The target was the K Homology domain-containing protein from Emiliania huxleyi.

Target sequence: PRVLKLLFPHNSCGVVMGRGGEFIRQLITATGASVRISQPSEMIVATQERVVTISGNVAAVDAAQDAIFQRM

Starting antibody Fv, with heavy (HC) and light (LC) chains each numbered sequentially: VH: QVQLVQSGAEVKKPGASVKLSCKASGYTFTDYAIHWVRQAPGQSLEWLGWIRVADGDTQYSQKFQDRVTITRDTSARTSYMELSSLRSGDTAVYFCARSEDGYPPTKLDYWGKGTLVTVSS VL: DIQMTQSPDSLAVSLGERATINCKSSQSLYYSSDKKNYLAWYQQKPGQPPKVLIYWASTRFSGVPDRFSASGSGTDFTLTISSLQAADVAVYYCHQGYSSPQTFGQGTKVEIK

Predicted starting complex, target first:
Amino acid sequence: PRVLKLLFPHNSCGVVMGRGGEFIRQLITATGASVRISQPSEMIVATQERVVTISGNVAAVDAAQDAIFQRM
Amino acid sequence: QVQLVQSGAEVKKPGASVKLSCKASGYTFTDYAIHWVRQAPGQSLEWLGWIRVADGDTQYSQKFQDRVTITRDTSARTSYMELSSLRSGDTAVYFCARSEDGYPPTKLDYWGKGTLVTVSS
Amino acid sequence: DIQMTQSPDSLAVSLGERATINCKSSQSLYYSSDKKNYLAWYQQKPGQPPKVLIYWASTRFSGVPDRFSASGSGTDFTLTISSLQAADVAVYYCHQGYSSPQTFGQGTKVEIK
């Protein structure tokens, strides 16, 4: 198992969510990875960043990471 | 200090529409989602949908997607829920509630007092 | 849709005694990425909106008395009131935020015996 944590500006987390949360749900289904976006109350206050956490087997995590970056 | 203030009770006839409001105060409105949840007399809670305030994006329960519309006015700090083609089974108290906009949502931490909608023939 | 089933439907408990409410989900609510269960508990008194008590299956919301505690993982969850007080007479609901549509249990009414 692998865990990857990505830092996103607070105001950019919508990219990972997608319209209606559709992107993040489709991402989870398509890759088998578990994907979480931290709540604003968990934000790194000093940098105004939130954590996107991806976990699963290596292939699942790599696929999820690639898909997220393609949307950026 | 977080408050969600809902509009007053409505009495409607079958076939009509109702539009309810939920005005938020005491927090950064655009950092949250507003959910709409109803409760028929003596029944459990039923989720209708939510709106992500920052971009206005919505998701609806499939049961209601043909009849419900959730919107927001960011400058007025208000969310609206419109339910069309009302029937007697729509008689319920309609709540708005907020959640933080992370994924998945963790809790509906503050709720409005609810608006009673009565649909009578 | 994830079905949430509570037991019992109604519970009568003497003042100062322990009340235990169970909630079962039709699918796991465990999220491996953060090791959290996306299950919350709400209290609702007559004429009032629900109030959140617990989120992430076991985390007490700010201001909730420590006589309220909760546990569970996956599909089986429990809310416990360690010493029932008169103010605790209410209906209690479990709620899943794991997947859309969000769903609630049917409720458990807690009353004084």

All structures and outcomes here were predicted by a structural model and, however plausible, have not been verified by experiment.

## Mutant 1: valine at HC 103

Valine in place of HC Tyr103, in CDR-H3, was expected to hurt binding. The tyrosine had rested against the target's helical Met17, Ile24 and Ile28 and its strand residue Ile37, with which it also shared a backbone hydrogen bond. The mutant had no reliable pose. In this setting, the smaller side chain probably left that hydrophobic patch underfilled.

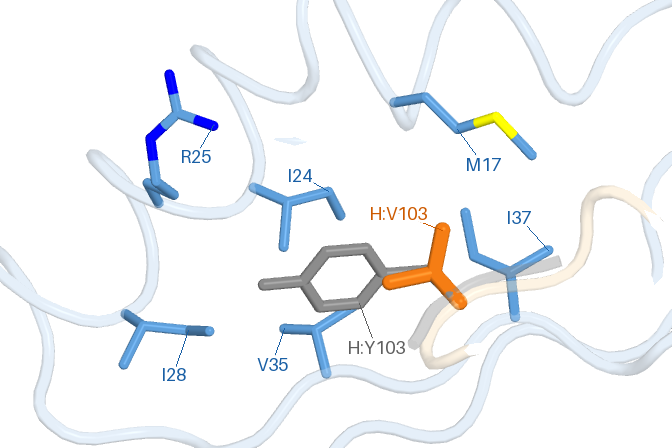
Valine in place of HC Tyr103 near target Met17, Ile24, Ile28 and Ile37, with the old side chain gray, the new one orange and target residues blue. Each close-up shows one of several predicted models, with close polar atoms joined by dashes; only those that persist from model to model count as bonds in the text.

## Mutant 2: four substitutions across both chains

This mutant had valine in place of HC Asp31 (CDR-H1), asparagine in place of HC Asp101 (CDR-H3), and leucine and isoleucine in place of LC Tyr31 and Tyr38 (CDR-L1). Computed binding fell sharply. HC Asp31 had hydrogen-bonded to target His10, and HC Asp101 had formed a salt bridge with target Arg50. The LC tyrosines had hydrogen-bonded to the target's Val35 backbone and Arg36, respectively. The replacements removed charges and hydroxyls, but with no dependable pose, none could be singled out.

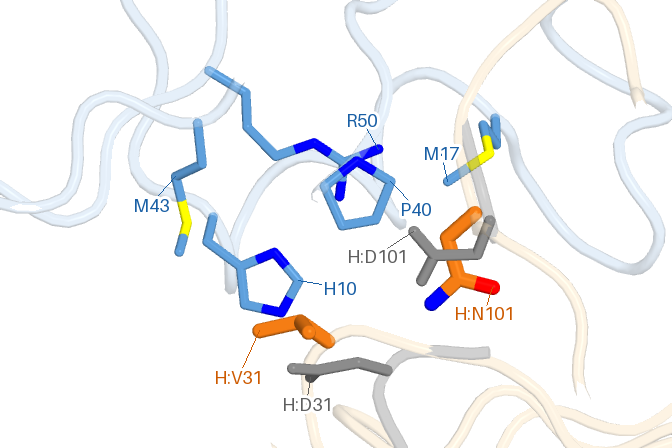
Valine in place of HC Asp31 and asparagine in place of HC Asp101, with target His10, Pro40 and Arg50.

## Mutant 3: tryptophan at HC 103

With tryptophan in place of HC Tyr103, the modelled interaction got weaker. The larger ring kept the backbone bond to target Ile37 and the packing on Ile24 and Ile37, but exchanged Met17 and Ile28 for Gly21 and Arg25. Elsewhere, HC Asp31 reached target Pro40 and HC Arg52 reached Met17, while HC Thr106 lost Gln39. The extra bulk seemed to shift the fit without improving it.

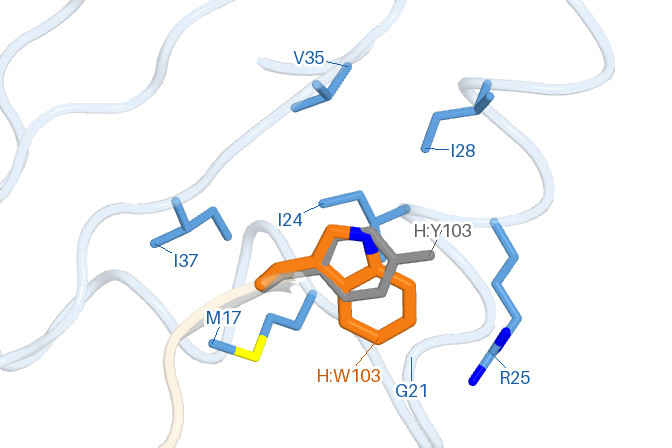
Tryptophan in place of HC Tyr103, with target Met17, Gly21, Ile24, Arg25, Ile28 and Ile37.

## Mutant 4: tyrosine at HC 102

Tyrosine in place of HC Gly102, in CDR-H3, was expected to hurt badly. The glycine's backbone had hydrogen-bonded to target Gln39, and the mutant could not be placed with confidence. Glycine permits close approaches and unusual backbone angles, either of which a bulky ring may have prevented.

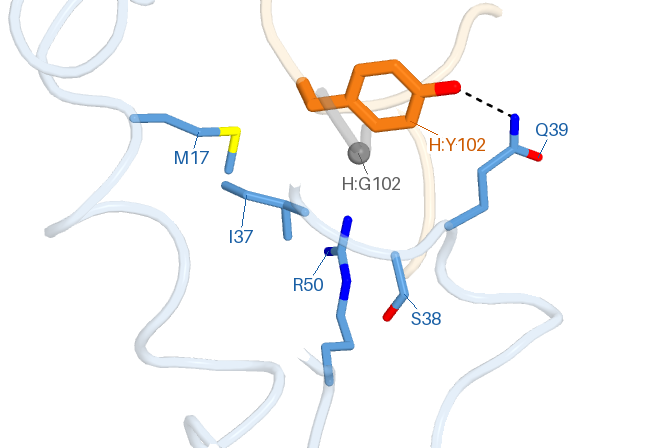
Tyrosine in place of HC Gly102, with target Ile37, Gln39 and Arg50.

## Mutant 5: CDR-H2 and CDR-H3

Here the HC carried glutamine in place of Arg52 and glycine in place of Thr58 (CDR-H2), plus methionine in place of Tyr103 and isoleucine in place of Thr106 (CDR-H3). The modelled interaction became much weaker. HC Arg52 had hydrogen-bonded to the target's Gly18 backbone, HC Thr58 had only grazed Gly20, and HC Thr106 had leaned on Gln39. No trustworthy pose emerged to separate these changes from the loss of the tyrosine ring.

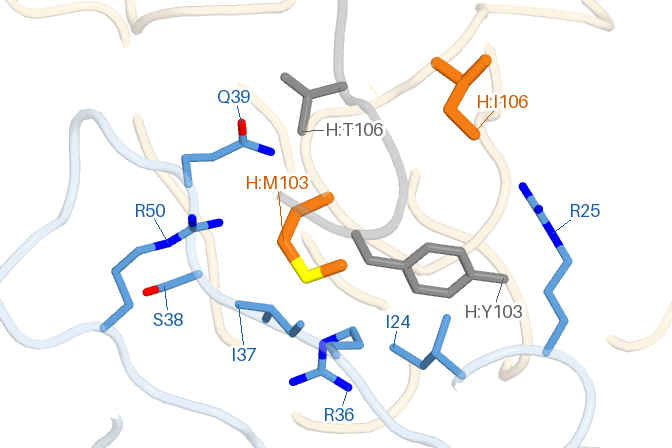
Methionine in place of HC Tyr103 and isoleucine in place of HC Thr106, with target Ile24, Ile37 and Gln39.

## Mutant 6: CDR-H3 and CDR-L1

Phenylalanine in place of HC Tyr103 and serine in place of HC Thr106 came with threonine in place of LC Ser32 and tyrosine in place of LC Asp34, both in CDR-L1. Computed binding went down steeply. LC Ser32 had hydrogen-bonded to target Ser55, and LC Asp34 had formed a salt bridge with Arg36. Three substitutions were conservative, making the lost charge a plausible suspect, but the pose was too uncertain to tell.

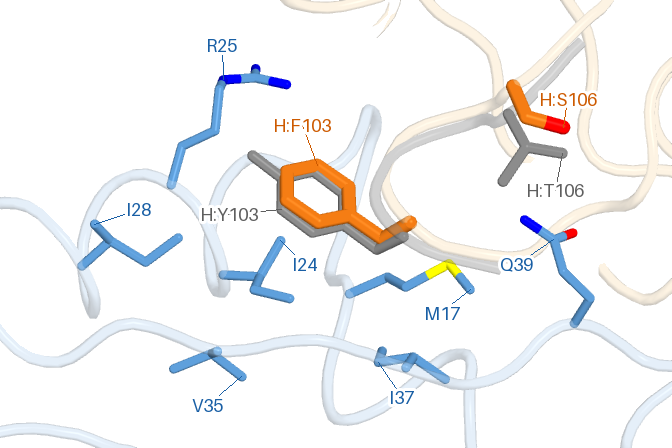
Phenylalanine in place of HC Tyr103 and serine in place of HC Thr106, with target Met17, Ile24, Ile37 and Gln39.

## Mutant 7: asparagine at HC 103

Asparagine in place of HC Tyr103 was expected to hurt severely. No convincing pose remained. A short polar amide, which gives up water on burial, was probably a poor partner for the target methionine and isoleucines that the ring had covered.

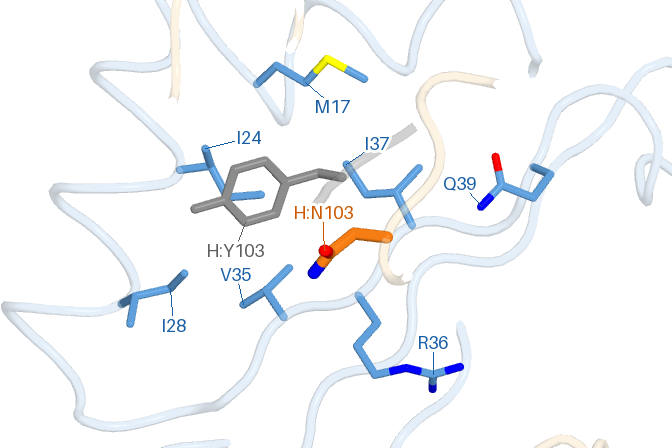
Asparagine in place of HC Tyr103, with target Met17, Ile24, Ile28 and Ile37.

## Mutant 8: glutamine at HC 103

Glutamine in place of HC Tyr103 also made the modelled interaction far weaker. Its placement was again unresolved. One more methylene did not rescue the amide, suggesting that polarity mattered more than reach on this patch.

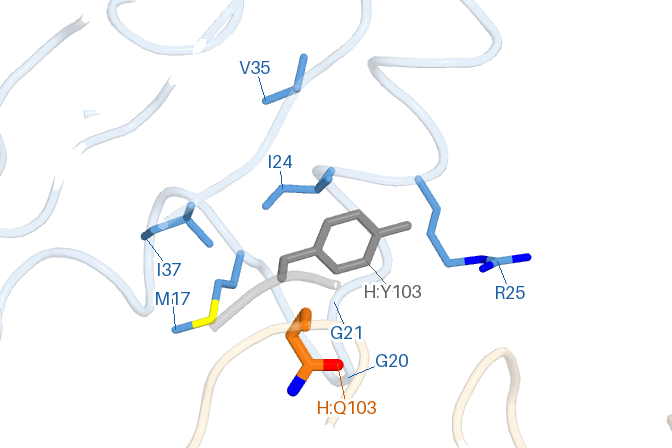
Glutamine in place of HC Tyr103, with target Met17, Gly21, Ile24 and Ile37.

## Mutant 9: isoleucine at HC 103

With isoleucine in place of HC Tyr103, computed binding went down. It kept the backbone bond and packing with target Ile37 but lost Met17, Ile24 and Ile28. HC Arg52 gained target Met17, and HC Asp57 shifted its packing from Arg19 to Gly20. HC Asp31 lost its bond to His10, and LC Tyr31 its packing on Val35. A hydrophobic side chain was apparently tolerated better than an amide, though it covered less than tyrosine.

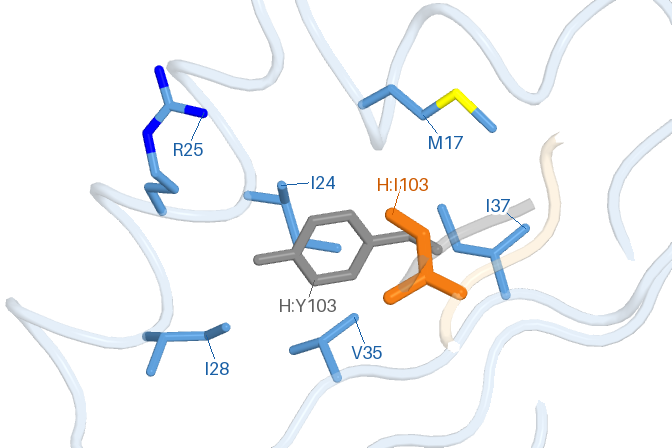
Isoleucine in place of HC Tyr103, with target Met17, Ile24, Ile28 and Ile37.

## Mutant 10: glutamate at HC 101

Glutamate in place of HC Asp101 left computed binding about the same. The salt bridge to target Arg50 gave way to a backbone hydrogen bond with that residue, perhaps an even trade. The starting design remained the current lead.

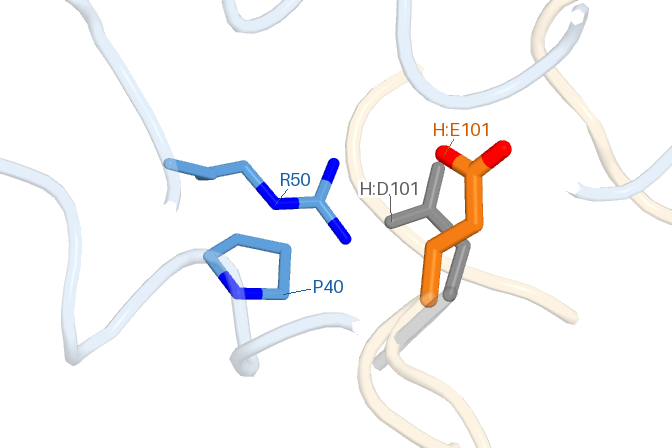
Glutamate in place of HC Asp101, with target Pro40 and Arg50.

## Mutant 11: HC 101 to 103 and LC 31

This mutant combined threonine in place of HC Asp101, asparagine in place of HC Gly102, phenylalanine in place of HC Tyr103 and arginine in place of LC Tyr31. Together they were expected to hurt greatly. The original residues had engaged target Arg50, Gln39, the hydrophobic patch and Val35, respectively. The new arginine might have been repelled by target Arg36, but without a credible pose the cause stayed open.

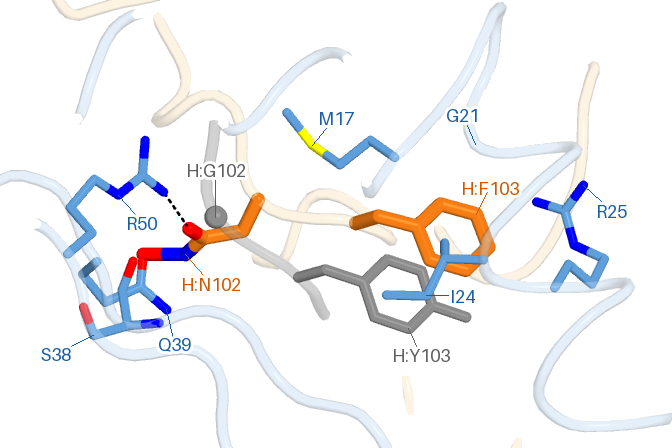
Asparagine in place of HC Gly102 and phenylalanine in place of HC Tyr103, with target Met17, Ile24, Gln39 and Arg50.

## Mutant 12: arginine at HC 103

Arginine in place of HC Tyr103 sent computed binding far down. The model found no firm pose. A positive charge probably suited neither the tyrosine's hydrophobic partners nor the target's nearby Arg25.

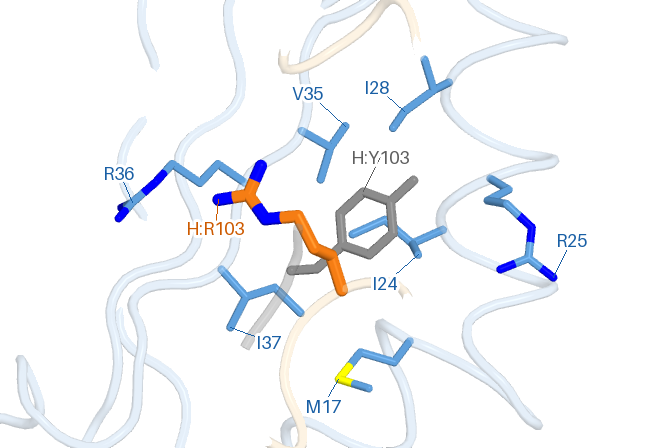
Arginine in place of HC Tyr103, with target Met17, Ile24, Arg25, Ile28 and Ile37.

## Mutant 13: HC 31 and 103, LC 31 and 61

Tyrosine in place of HC Asp31 and valine in place of HC Tyr103 came with phenylalanine in place of LC Tyr31 and alanine in place of LC Phe61 (CDR-L2). The modelled interaction got stronger, and this mutant became the current lead.

Where the aspartate had only hydrogen-bonded to target His10, HC Tyr31 lay against His10, Pro40 and Met43 and hydrogen-bonded to Gln48. HC Val103 touched target Met17, Gly21 and Ile24, giving up Ile28 and Ile37. LC Phe31 left target Val35 and Arg36 for Ile28. LC position 61 had no steady contact before or after.

HC Thr30 and HC Asp101 gained backbone bonds to target His10 and Arg50, respectively, and HC Arg52 gained packing on Met17. HC Glu100 lost its bond to the target's Ser41 backbone, and HC Gly102 and Pro104 lost theirs to Gln39.

Valine alone had been unfavorable, so its value probably depended on its companions, with LC Phe31 perhaps covering the part of the patch it vacated. This mutant could not assign credit to any one substitution.

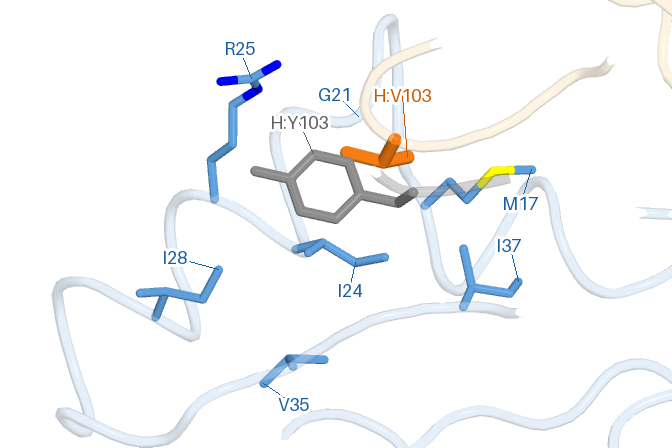
Valine in place of HC Tyr103, with target Met17, Gly21, Ile24 and Ile28.

## Mutant 14: lysine at LC 33

Added to the current lead, lysine in place of LC Ser33 (CDR-L1) was expected to hurt considerably. The serine had nestled against target Ser34 and hydrogen-bonded to the Val35 backbone. No secure pose remained. A long, positive side chain may have been unable to fit against this strand, close to target Arg36.

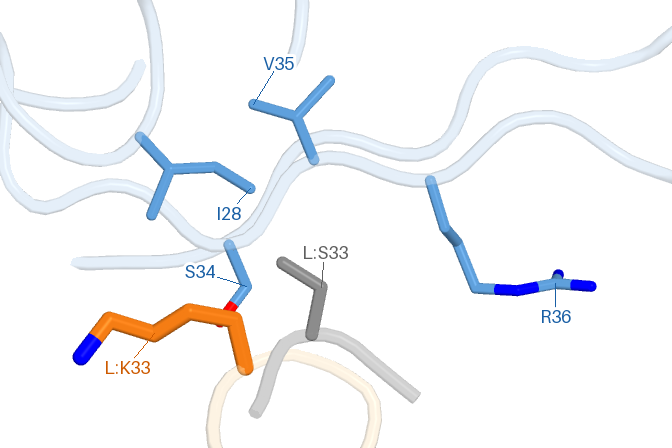
Lysine in place of LC Ser33, laid onto the earlier design's pose, with target Ser34, Val35 and Arg36.

## Mutant 15: aspartate at HC 31

Aspartate in place of HC Tyr31, restoring the starting residue, made the modelled interaction much weaker. The ring that had spanned target His10, Pro40 and Met43 and bonded to Gln48 was gone, and the pose became unreliable. This reversal isolated the tyrosine as important to the current lead, probably because a small acid could not cover the same surface.

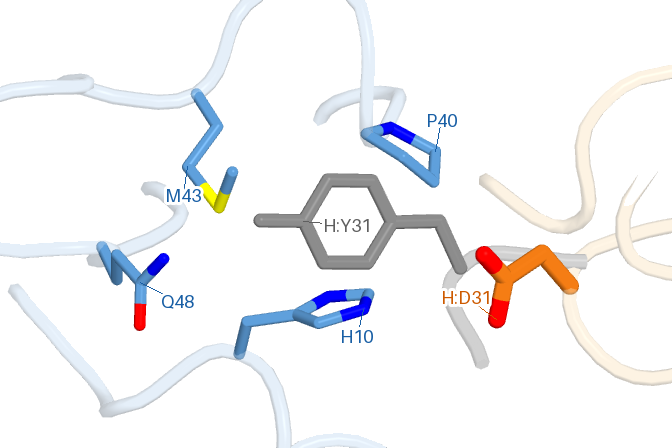
Aspartate in place of HC Tyr31, with target His10, Pro40, Met43 and Gln48.

## Mutant 16: glycine at HC 106

With glycine in place of HC Thr106, computed binding went up, and the substitution was kept. The threonine had by now only brushed target Gln39, and glycine made no steady contact. HC Glu100, however, regained its hydrogen bond to the target's Ser41 backbone. The benefit was probably indirect, with a more flexible CDR-H3 settling better.

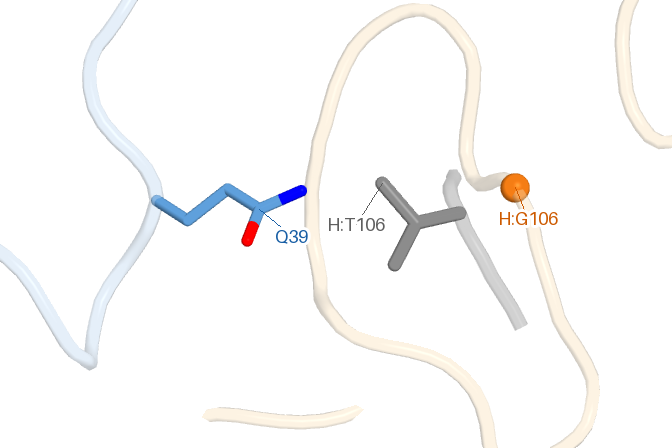
Glycine in place of HC Thr106, with target Gln39.

## The final design

Mutant 16 was the best overall, with predicted binding far stronger than at the start, although its interface was modelled with only moderate confidence. It carried HC Tyr31, Val103 and Gly106, and LC Phe31 and Ala61.

Final sequence: VH: QVQLVQSGAEVKKPGASVKLSCKASGYTFTYYAIHWVRQAPGQSLEWLGWIRVADGDTQYSQKFQDRVTITRDTSARTSYMELSSLRSGDTAVYFCARSEDGVPPGKLDYWGKGTLVTVSS VL: DIQMTQSPDSLAVSLGERATINCKSSQSLYFSSDKKNYLAWYQQKPGQPPKVLIYWASTRASGVPDRFSASGSGTDFTLTISSLQAADVAVYYCHQGYSSPQTFGQGTKVEIK

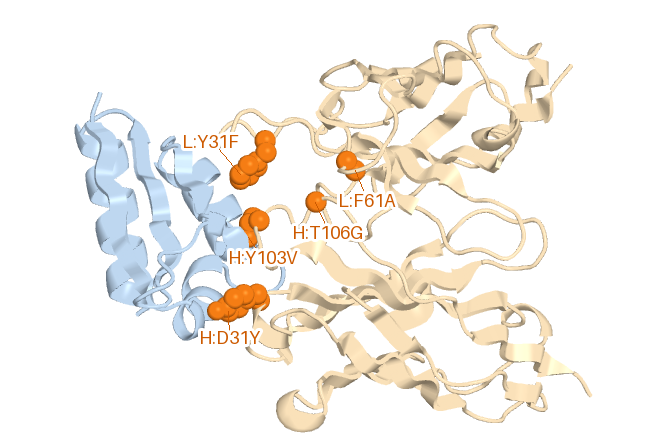
The whole final complex, with the target pale blue, the binder pale orange and side chains that differ from the start as orange spheres.

## What the target wanted

The predictions favored an aromatic ring at HC 31, where tyrosine covered target His10, Pro40 and Met43. They also favored hydrophobic cover for the target's Met17, Ile24 and Ile28. Tyrosine at HC 103 did best among single changes at that position, and valine succeeded only in a combination where LC Phe31 took over Ile28.

Polar contacts surrounded these patches in the final model. HC Asp57 and Asp101 paired with target Arg19 and Arg50, HC Glu100 bonded to Ser41, and HC Arg52 bonded to the Gly14 and Gly18 backbones. Apart from the tolerated glutamate at HC 101, these positions were not varied alone. Small residues were preferred at HC 102, HC 106 and LC 33.

The predictions argued against amides or arginine at HC 103, a bulky ring at HC 102, lysine at LC 33, and a return to aspartate at HC 31 once the interface had rearranged.